A lysine on an exposed loop sits at the heart of this site on a bacterial DUF1653 domain-containing protein, with arginines and aromatic residues nearby. The binder is a nanobody, and numbering runs sequentially along each chain. All complexes here are modelled, so both structures and binding outcomes are predictions rather than measurements.

Target: MTDVHPGRYRHFKGNDYEVILVARDTETEQPVVVYQALYGERGHWVRSLADFTARVSRDGYDGPRFVRMD

Starting nanobody: EVQLLESGGGEVQPGGSLRLSCAASGFTFSSNPMSWYRQAPGKQREWVSTIFYDGVTNYAESVKGRFTISRDNAKNTLYLQMSSLRAEDTAVYYCATYLPTNDDRPDDNGEPYWGQGTLVTVKP

Predicted complex (target, then binder):
């Protein structure tokens, strides 16, 4: 698994997010990424670390779901 | 209604150049990523390049150094400058965009909106 560090990330659809921290889910004990949208209502979201760092193969795109921007 | 209309395709010799355009309407062009995809006969559609709202660009490895994506927000137009063209670049080229929903949810859902395509043929 790839480590995720705080900072700015871009989803493959072009929207930007700030990763705040990685926590552990109390019930599953799996790591989760806590991040905030940098657009729209600027909501806070969580996603499993595994899912955050996964590749996407969709509509001809084949690459990371999120890319670190800085 | 979202509309994407490609133009500028045609026949060229190997090593030649061609510039594609995509006229866009029905959405806020300057706020959204714009992409080029292509589909060669008998193959699956493949991503070529994206330009994001902030001007950051990304390219598929097969076209790096030969293709340049750009946009003119005043004219709502996306461009692809193609040079050093090769036979394997023969394809129908599509412009595409993902449009955000009414929220900020970071899901993978949604198919992009596609144009109708413009044919580029690189002669052998």
């Amino acid at each position: 698994m790839t480590d995720v560090h705080p900072g700015r990330y871009r989803h493959f659809k072009g929207n930007d997010y700030e990763v705040i921290l990685v926590a552990r889910d109390t019930e599953t004990e799996q790591p989760v990424v806590v991040y905030q949208a940098l657009y729209g209502e600027r909501g806070h979201w969580v996603r499993s670390l595994a899912d955050f760092t996964a590749r996407v193969s969709r509509d001809g795109y084949d690459g990371p779901r999120f890319v670190r921007m800085d | 209604e979202v509309q994407l209309l490609e133009s500028g395709g045609g026949e060229v010799q190997p090593g030649g150049s061609l510039r594609l355009s995509c006229a866009a309407s029905g959405f806020t062009f300057s706020s959204n990523p714009m992409s080029w995809y292509r589909q060669a006969p008998g193959k699956q559609r493949e991503w070529v390049s994206t330009i994001f709202y902030d001007g950051v660009t990304n390219y598929a490895e097969s076209v790096k150094g030969r293709f340049t994506i750009s946009r003119d927000n005043a004219k709502n137009t996306l461009y692809l400058q193609m040079s050093s063209l090769r036979a394997e670049d023969t394809a129908v080229y599509y412009c595409a965009t993902y449009l955000p929903t009414n929220d900020d949810r970071p899901d993978d859902n949604g198919e992009p909106y596609w144009g109708q395509g413009t044919l580029v043929t690189v002669k052998p």

The binder's CDR3 meets that lysine, Lys13, and reaches target Tyr39, Trp45 and Arg65. CDR2 covers target Arg10, Gly14 and Asp16, while the framework rests against target Gly60.

## Round 1

With Tyr98Asp/Asp107Ser, predicted binding gets worse, and the starting design stays. In CDR3, Tyr98 lies against target Phe12 and Lys13, and Asp107 forms a salt bridge with that lysine. The variant cannot be placed reliably, so neither substitution can be singled out.

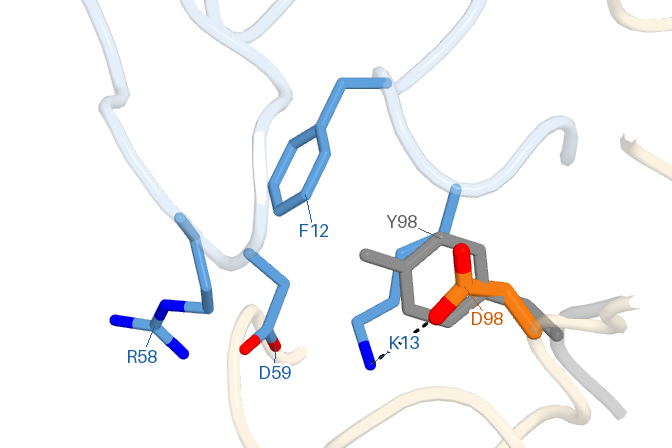
Tyr98Asp beside target Phe12, Lys13, Arg58 and Asp59, with the old side chain gray, the new one orange and target residues blue. Throughout, dashed lines are the polar contacts of just the one model drawn; the text counts only contacts that most of the models share.

## Round 2

The Pro33Ala/Asp107Ala variant's predicted affinity increases, making it the best design so far. CDR1 position 33 only grazes the target either way. Ala107 gives up the salt bridge to target Lys13 but keeps its backbone hydrogen bond, while new hydrogen bonds join Tyr98 to target Asp59 and Asp108 to Lys13. The salt bridge appears dispensable.

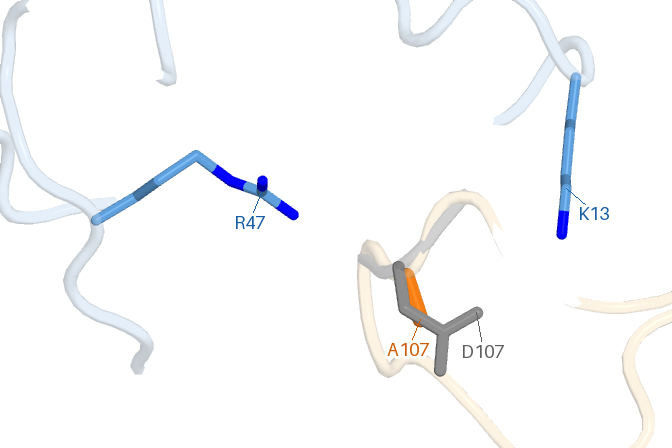
Asp107Ala near target Lys13 and Arg47.

## Round 3

For Phe52Arg/Asp103Glu, computed affinity declines sharply, and the pair is dropped. Phe52 in CDR2 covers target Arg10 and Gly14, whereas Asp103 in CDR3 hardly reaches target Glu41. No dependable pose emerges, but an arginine facing Arg10 plausibly trades packing for repulsion.

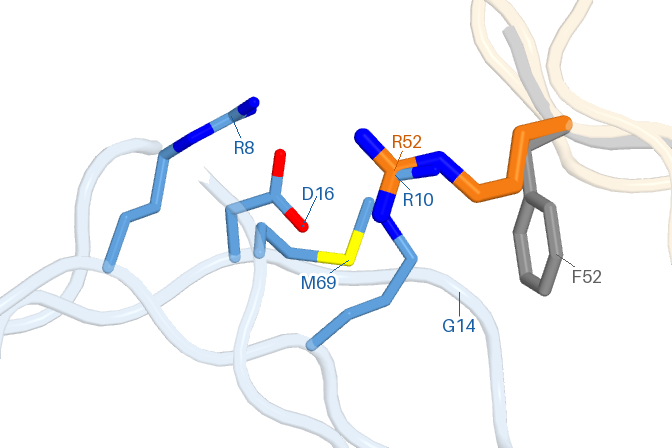
Phe52Arg, laid onto the earlier design's pose, near target Arg8, Arg10, Gly14 and Asp16.

## Round 4

Thr101Glu/Arg105Leu is predicted to be about level with the best design so far and is not kept. CDR3 position 101 makes no lasting contact either way. Arg105 lies against target Trp45, which leucine only brushes. Elsewhere, gains and losses may cancel: Asp108 gains a salt bridge to target Arg47, while Tyr98 leaves target Phe12.

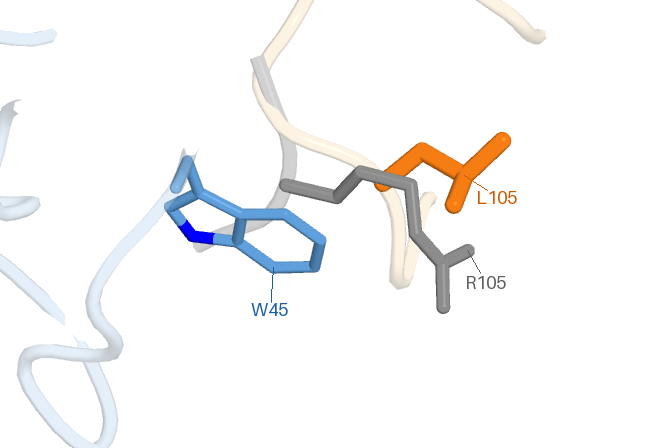
Arg105Leu beside target Trp45.

## Round 5

Next comes Asp104Glu/Gly110Tyr, and modelled affinity worsens, so it is set aside. Asp104 hydrogen-bonds to target Trp45 and the backbone of Glu41, Arg42 and Gly43. Of these bonds, glutamate keeps only that to Glu41, perhaps because it is too long for the turn. Tyr110 engages target Lys13, but Ala107 loses its bond there.

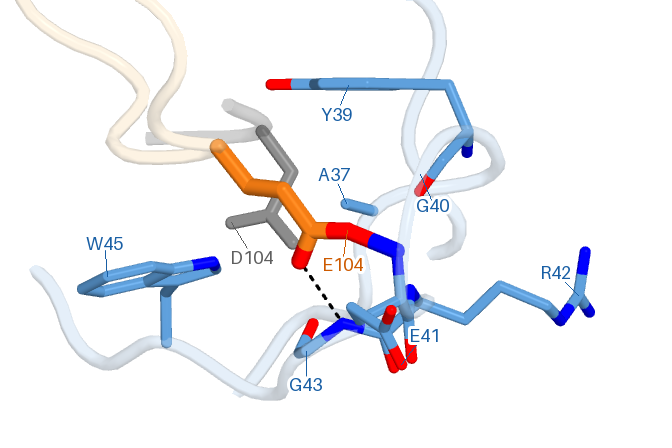
Asp104Glu beside target Tyr39 through Gly43 and Trp45.

## Round 6

Once Tyr53Phe/Asp108Ser is introduced, the nanobody is predicted to bind more weakly, and neither substitution stays. Without its hydroxyl, CDR2 residue 53 loses the hydrogen bond to target Asp16 and leans on target Arg10. Ser108 holds no steady contact, where aspartate bonds to target His11 and pairs with Arg65. Either loss could account for the decline.

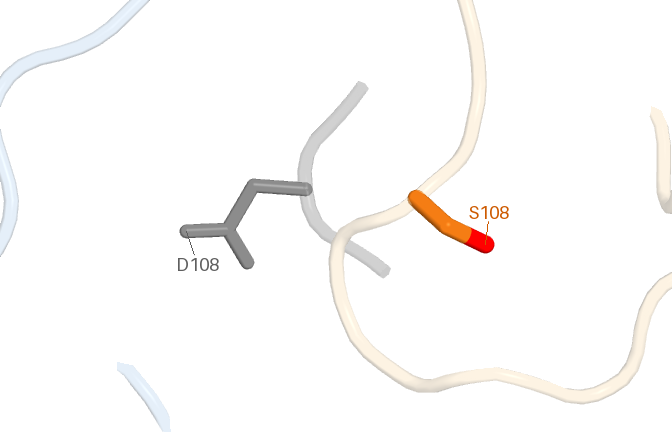
Asp108Ser, with the old binder laid onto the new pose and no target residue close enough to draw.

## Round 7

When it comes to Asp54Glu/Asp104Ile/Gly110Asp, predicted binding gets much worse, and the set is discarded. With no trustworthy pose, I can only infer why. Isoleucine cannot make Asp104's side-chain hydrogen bonds, Glu54 may disturb CDR2's salt bridge to target Arg10, and Asp110 puts an acid near target Asp59.

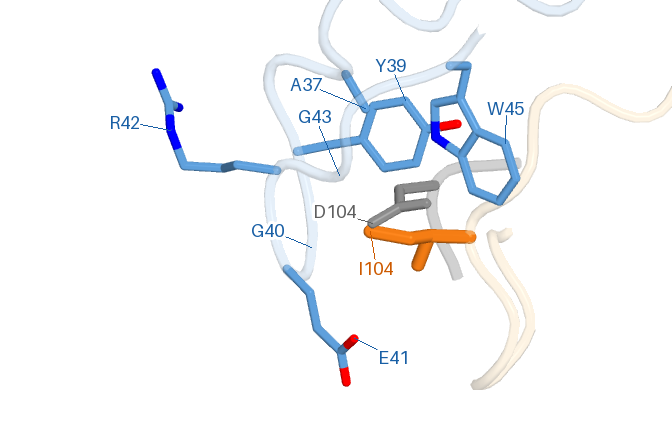
Asp104Ile beside target Tyr39 through Gly43 and Trp45.

## Round 8

The Asp103Pro/Asn109Arg/Gly110Met variant's computed affinity increases greatly, and it becomes the best design so far. Where glycine merely skims the surface, Met110 lies across target Asn15 and Tyr39 and takes over the backbone hydrogen bond to Lys13 from binder residue 109. Ala107 settles against target His11 and Asn15, although Asp104 loses some contacts.

Pro103 and Arg109 scarcely meet the target, but proline may stiffen CDR3. Methionine's packing is an attractive explanation, though the substitutions share the credit.

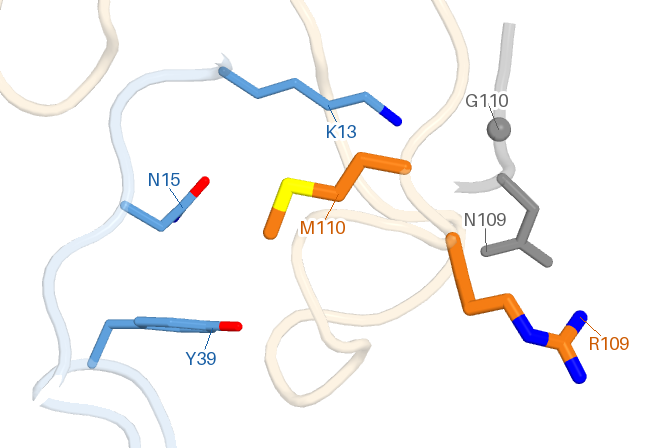
Gly110Met and Asn109Arg near target Lys13, Asn15 and Tyr39, with the old binder laid onto the new pose.

## Round 9

For Tyr53Arg/Val56Lys/Tyr98Asn, expected affinity declines steeply, and nothing carries forward. The set removes the tyrosines that hydrogen-bond to target Asp16 and Asp59. It also brings positive charge toward target Arg10, which Val56 just reaches. Both effects could hurt, but the variant's placement is too uncertain to tell.

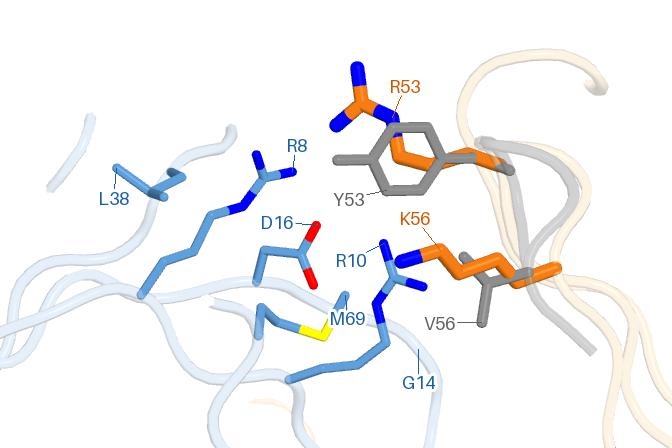
Tyr53Arg and Val56Lys near target Arg8, Arg10 and Asp16.

## Round 10

Asp104Asn/Asp108Arg is predicted to bind far more loosely than the best design so far and is dropped. Asp104 bonds to the backbone of target Glu41, while Asp108 by now pairs with target Arg47, Arg58 and Arg65. There is no reliable new pose, but that cluster would probably repel another arginine.

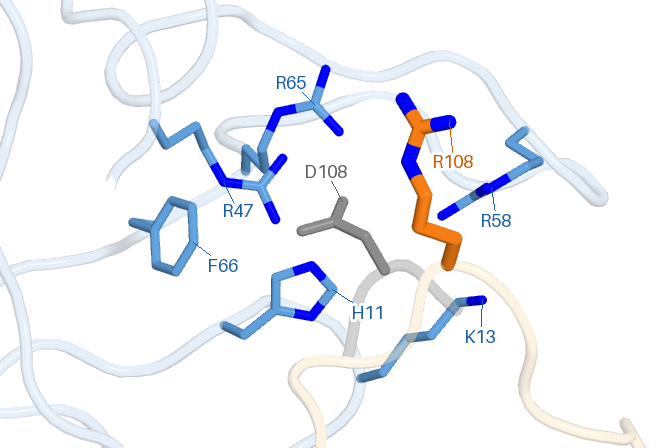
Asp108Arg among target His11, Lys13, Arg47, Arg58 and Arg65.

## Round 11

Phe52Trp/Tyr53Ser/Arg109Asn follows, and modelled affinity worsens greatly, so it is not retained. The variant finds no convincing position. Tryptophan may be too bulky over target Arg10 and Gly14, and serine too short to reach target Asp16. Arg109 has little direct contact to lose.

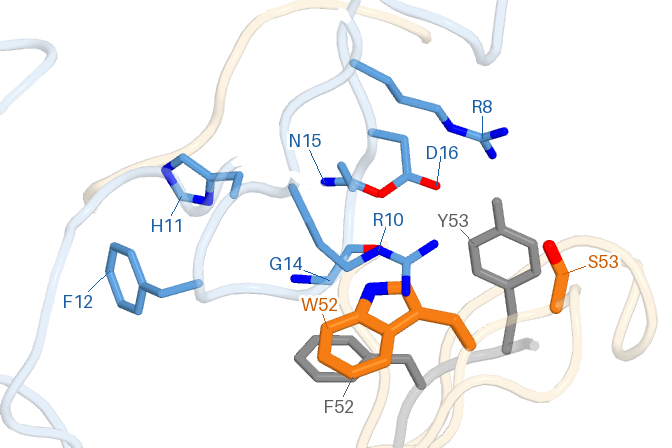
Phe52Trp and Tyr53Ser near target Arg10, Gly14 and Asp16.

## Round 12

Once Asp104Asn/Arg105Leu is introduced, the nanobody becomes a tighter predicted binder and the best design so far. Asn104 keeps the packing and backbone hydrogen bond with target Glu41 without setting a negative charge beside it. Leu105 preserves the backbone bond to target Tyr39.

Relief of repulsion is the likeliest reading, although neither substitution is tested alone. The result also points toward Arg108 as the trouble in round 10.

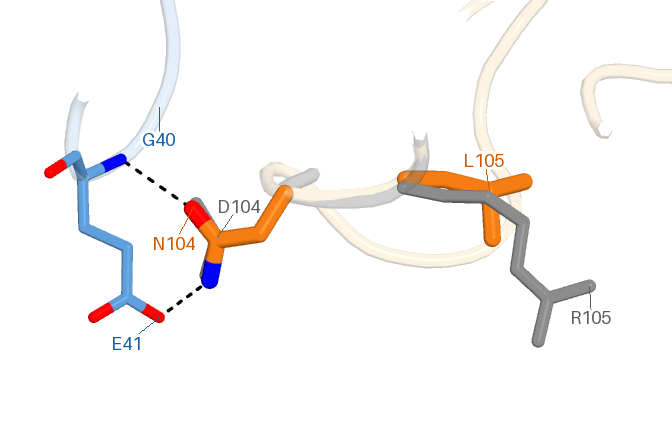
Asp104Asn and Arg105Leu beside target Gly40 and Glu41.

## Round 13

With Tyr53Asp/Ala107Leu, predicted binding gets much worse, and the pair is discarded. Asp53 loses tyrosine's hold on target Asp16, plausibly because it is shorter and like-charged. Leu107 keeps alanine's contacts and adds packing against target Lys13 and Tyr39, but Met110 leaves target Asn15 and Tyr98 leaves target Phe12. Crowding may therefore contribute.

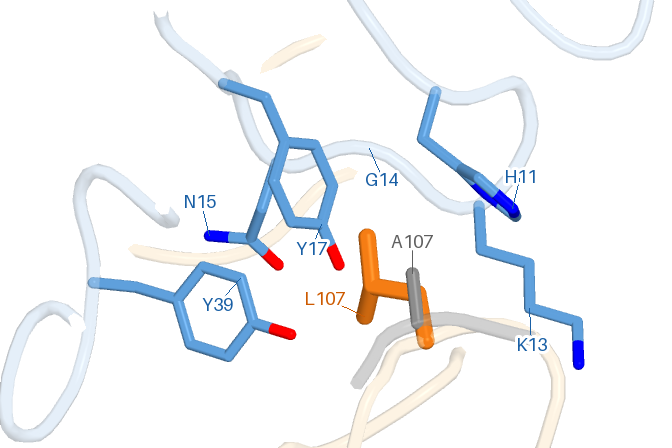
Ala107Leu among target His11, Lys13, Asn15, Tyr17 and Tyr39.

## Round 14

The Phe52Thr/Asp108Tyr/Met110Arg variant's computed affinity decreases sharply, so it is set aside. It removes the ring on target Arg10, the acid in the arginine cluster and the methionine on target Tyr39. No credible pose remains to show which matters most.

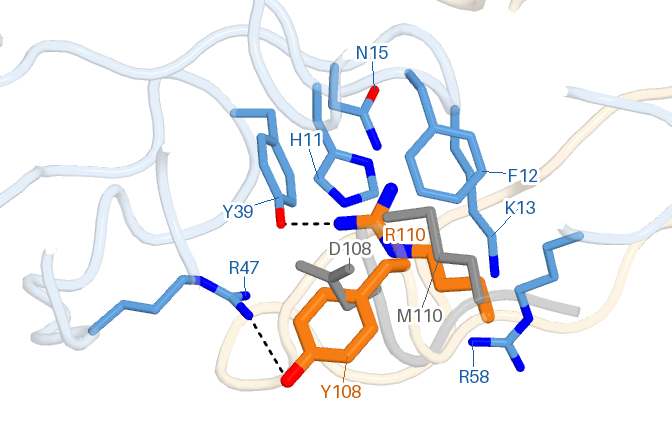
Asp108Tyr and Met110Arg near target Lys13, Asn15, Tyr39, Arg47 and Arg58.

## Round 15

For Tyr98Arg/Arg109Lys, predicted affinity declines steeply, and neither is kept. Arg98 still touches target Lys13, now with a like charge, and loses tyrosine's contacts with target Phe12 and Asp59. Lys109 sits near target Arg47, and framework Tyr37 and Trp47 let go of target Gly60. Repulsion may be shifting the whole nanobody.

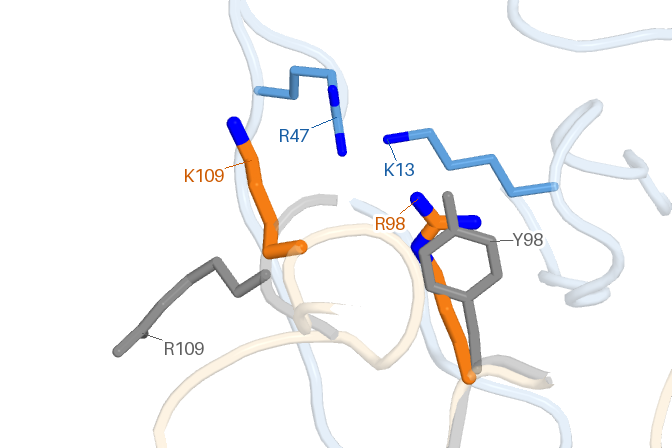
Tyr98Arg and Arg109Lys near target Lys13 and Arg47, with the old binder laid onto the new pose.

## Round 16

Phe52Gln/Asn104Tyr/Arg109Tyr is predicted to bind far more loosely than the best design so far and is dropped. Its pose is unresolved. Glutamine probably replaces Phe52's packing poorly, and Tyr104 may not fit beside target Glu41. The marginal contact at binder position 109 offers no explanation.

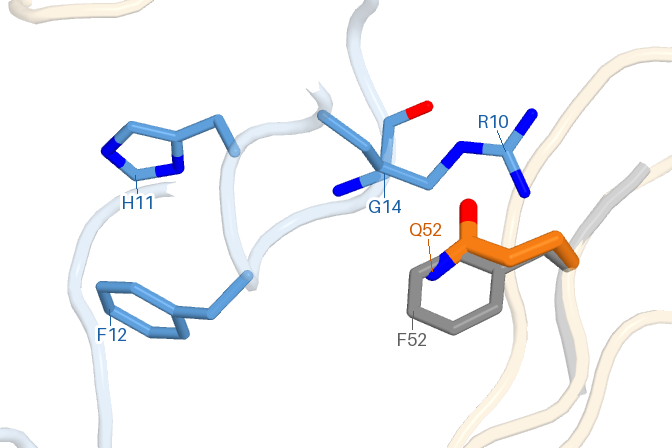
Phe52Gln, laid onto the earlier design's pose, near target Arg10, His11, Phe12 and Gly14.

## What the predictions favor

The best design overall comes from round 12, with a confidently modelled interface and far better predicted binding than the start. It carries Pro33Ala/Asp103Pro/Asp104Asn/Arg105Leu/Asp107Ala/Asn109Arg/Gly110Met.

Final nanobody: EVQLLESGGGEVQPGGSLRLSCAASGFTFSSNAMSWYRQAPGKQREWVSTIFYDGVTNYAESVKGRFTISRDNAKNTLYLQMSSLRAEDTAVYYCATYLPTNPNLPADRMEPYWGQGTLVTVKP

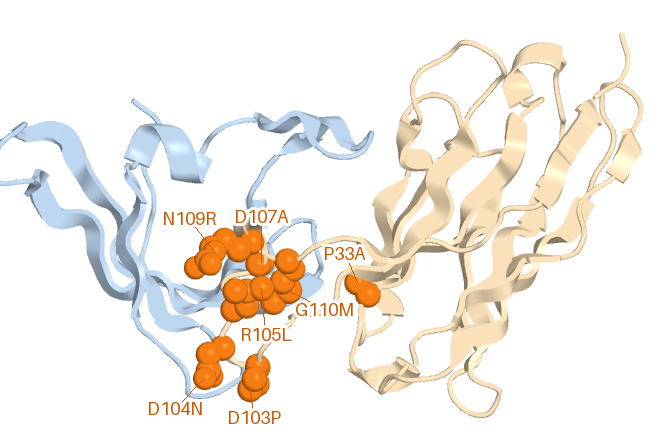
The final complex, with the target pale blue, the binder pale orange and side chains that differ from the start as orange spheres.

Because substitutions always come in groups, preferences at single positions are inferences. In CDR3, the predictions favor aspartate at 108, facing target His11, Arg47, Arg58 and Arg65. Around it they favor a small alanine at 107 and methionine at 110, which pack against the target and hold its Lys13 through backbone hydrogen bonds. Neutral Asn104 suits target Glu41, and Tyr98 spans target Phe12, Lys13 and Asp59.

In CDR2, they favor Phe52 and Asp54 at target Arg10, with Tyr53 bonding to target Asp16. Binder Tyr37, Trp47, Pro106 and Trp114 also make contact but are never varied. The changes to avoid are positive charge at binder positions 52, 53, 98 or 108, longer or bulkier side chains at 104, and loss of the aromatic rings at 52, 53 and 98.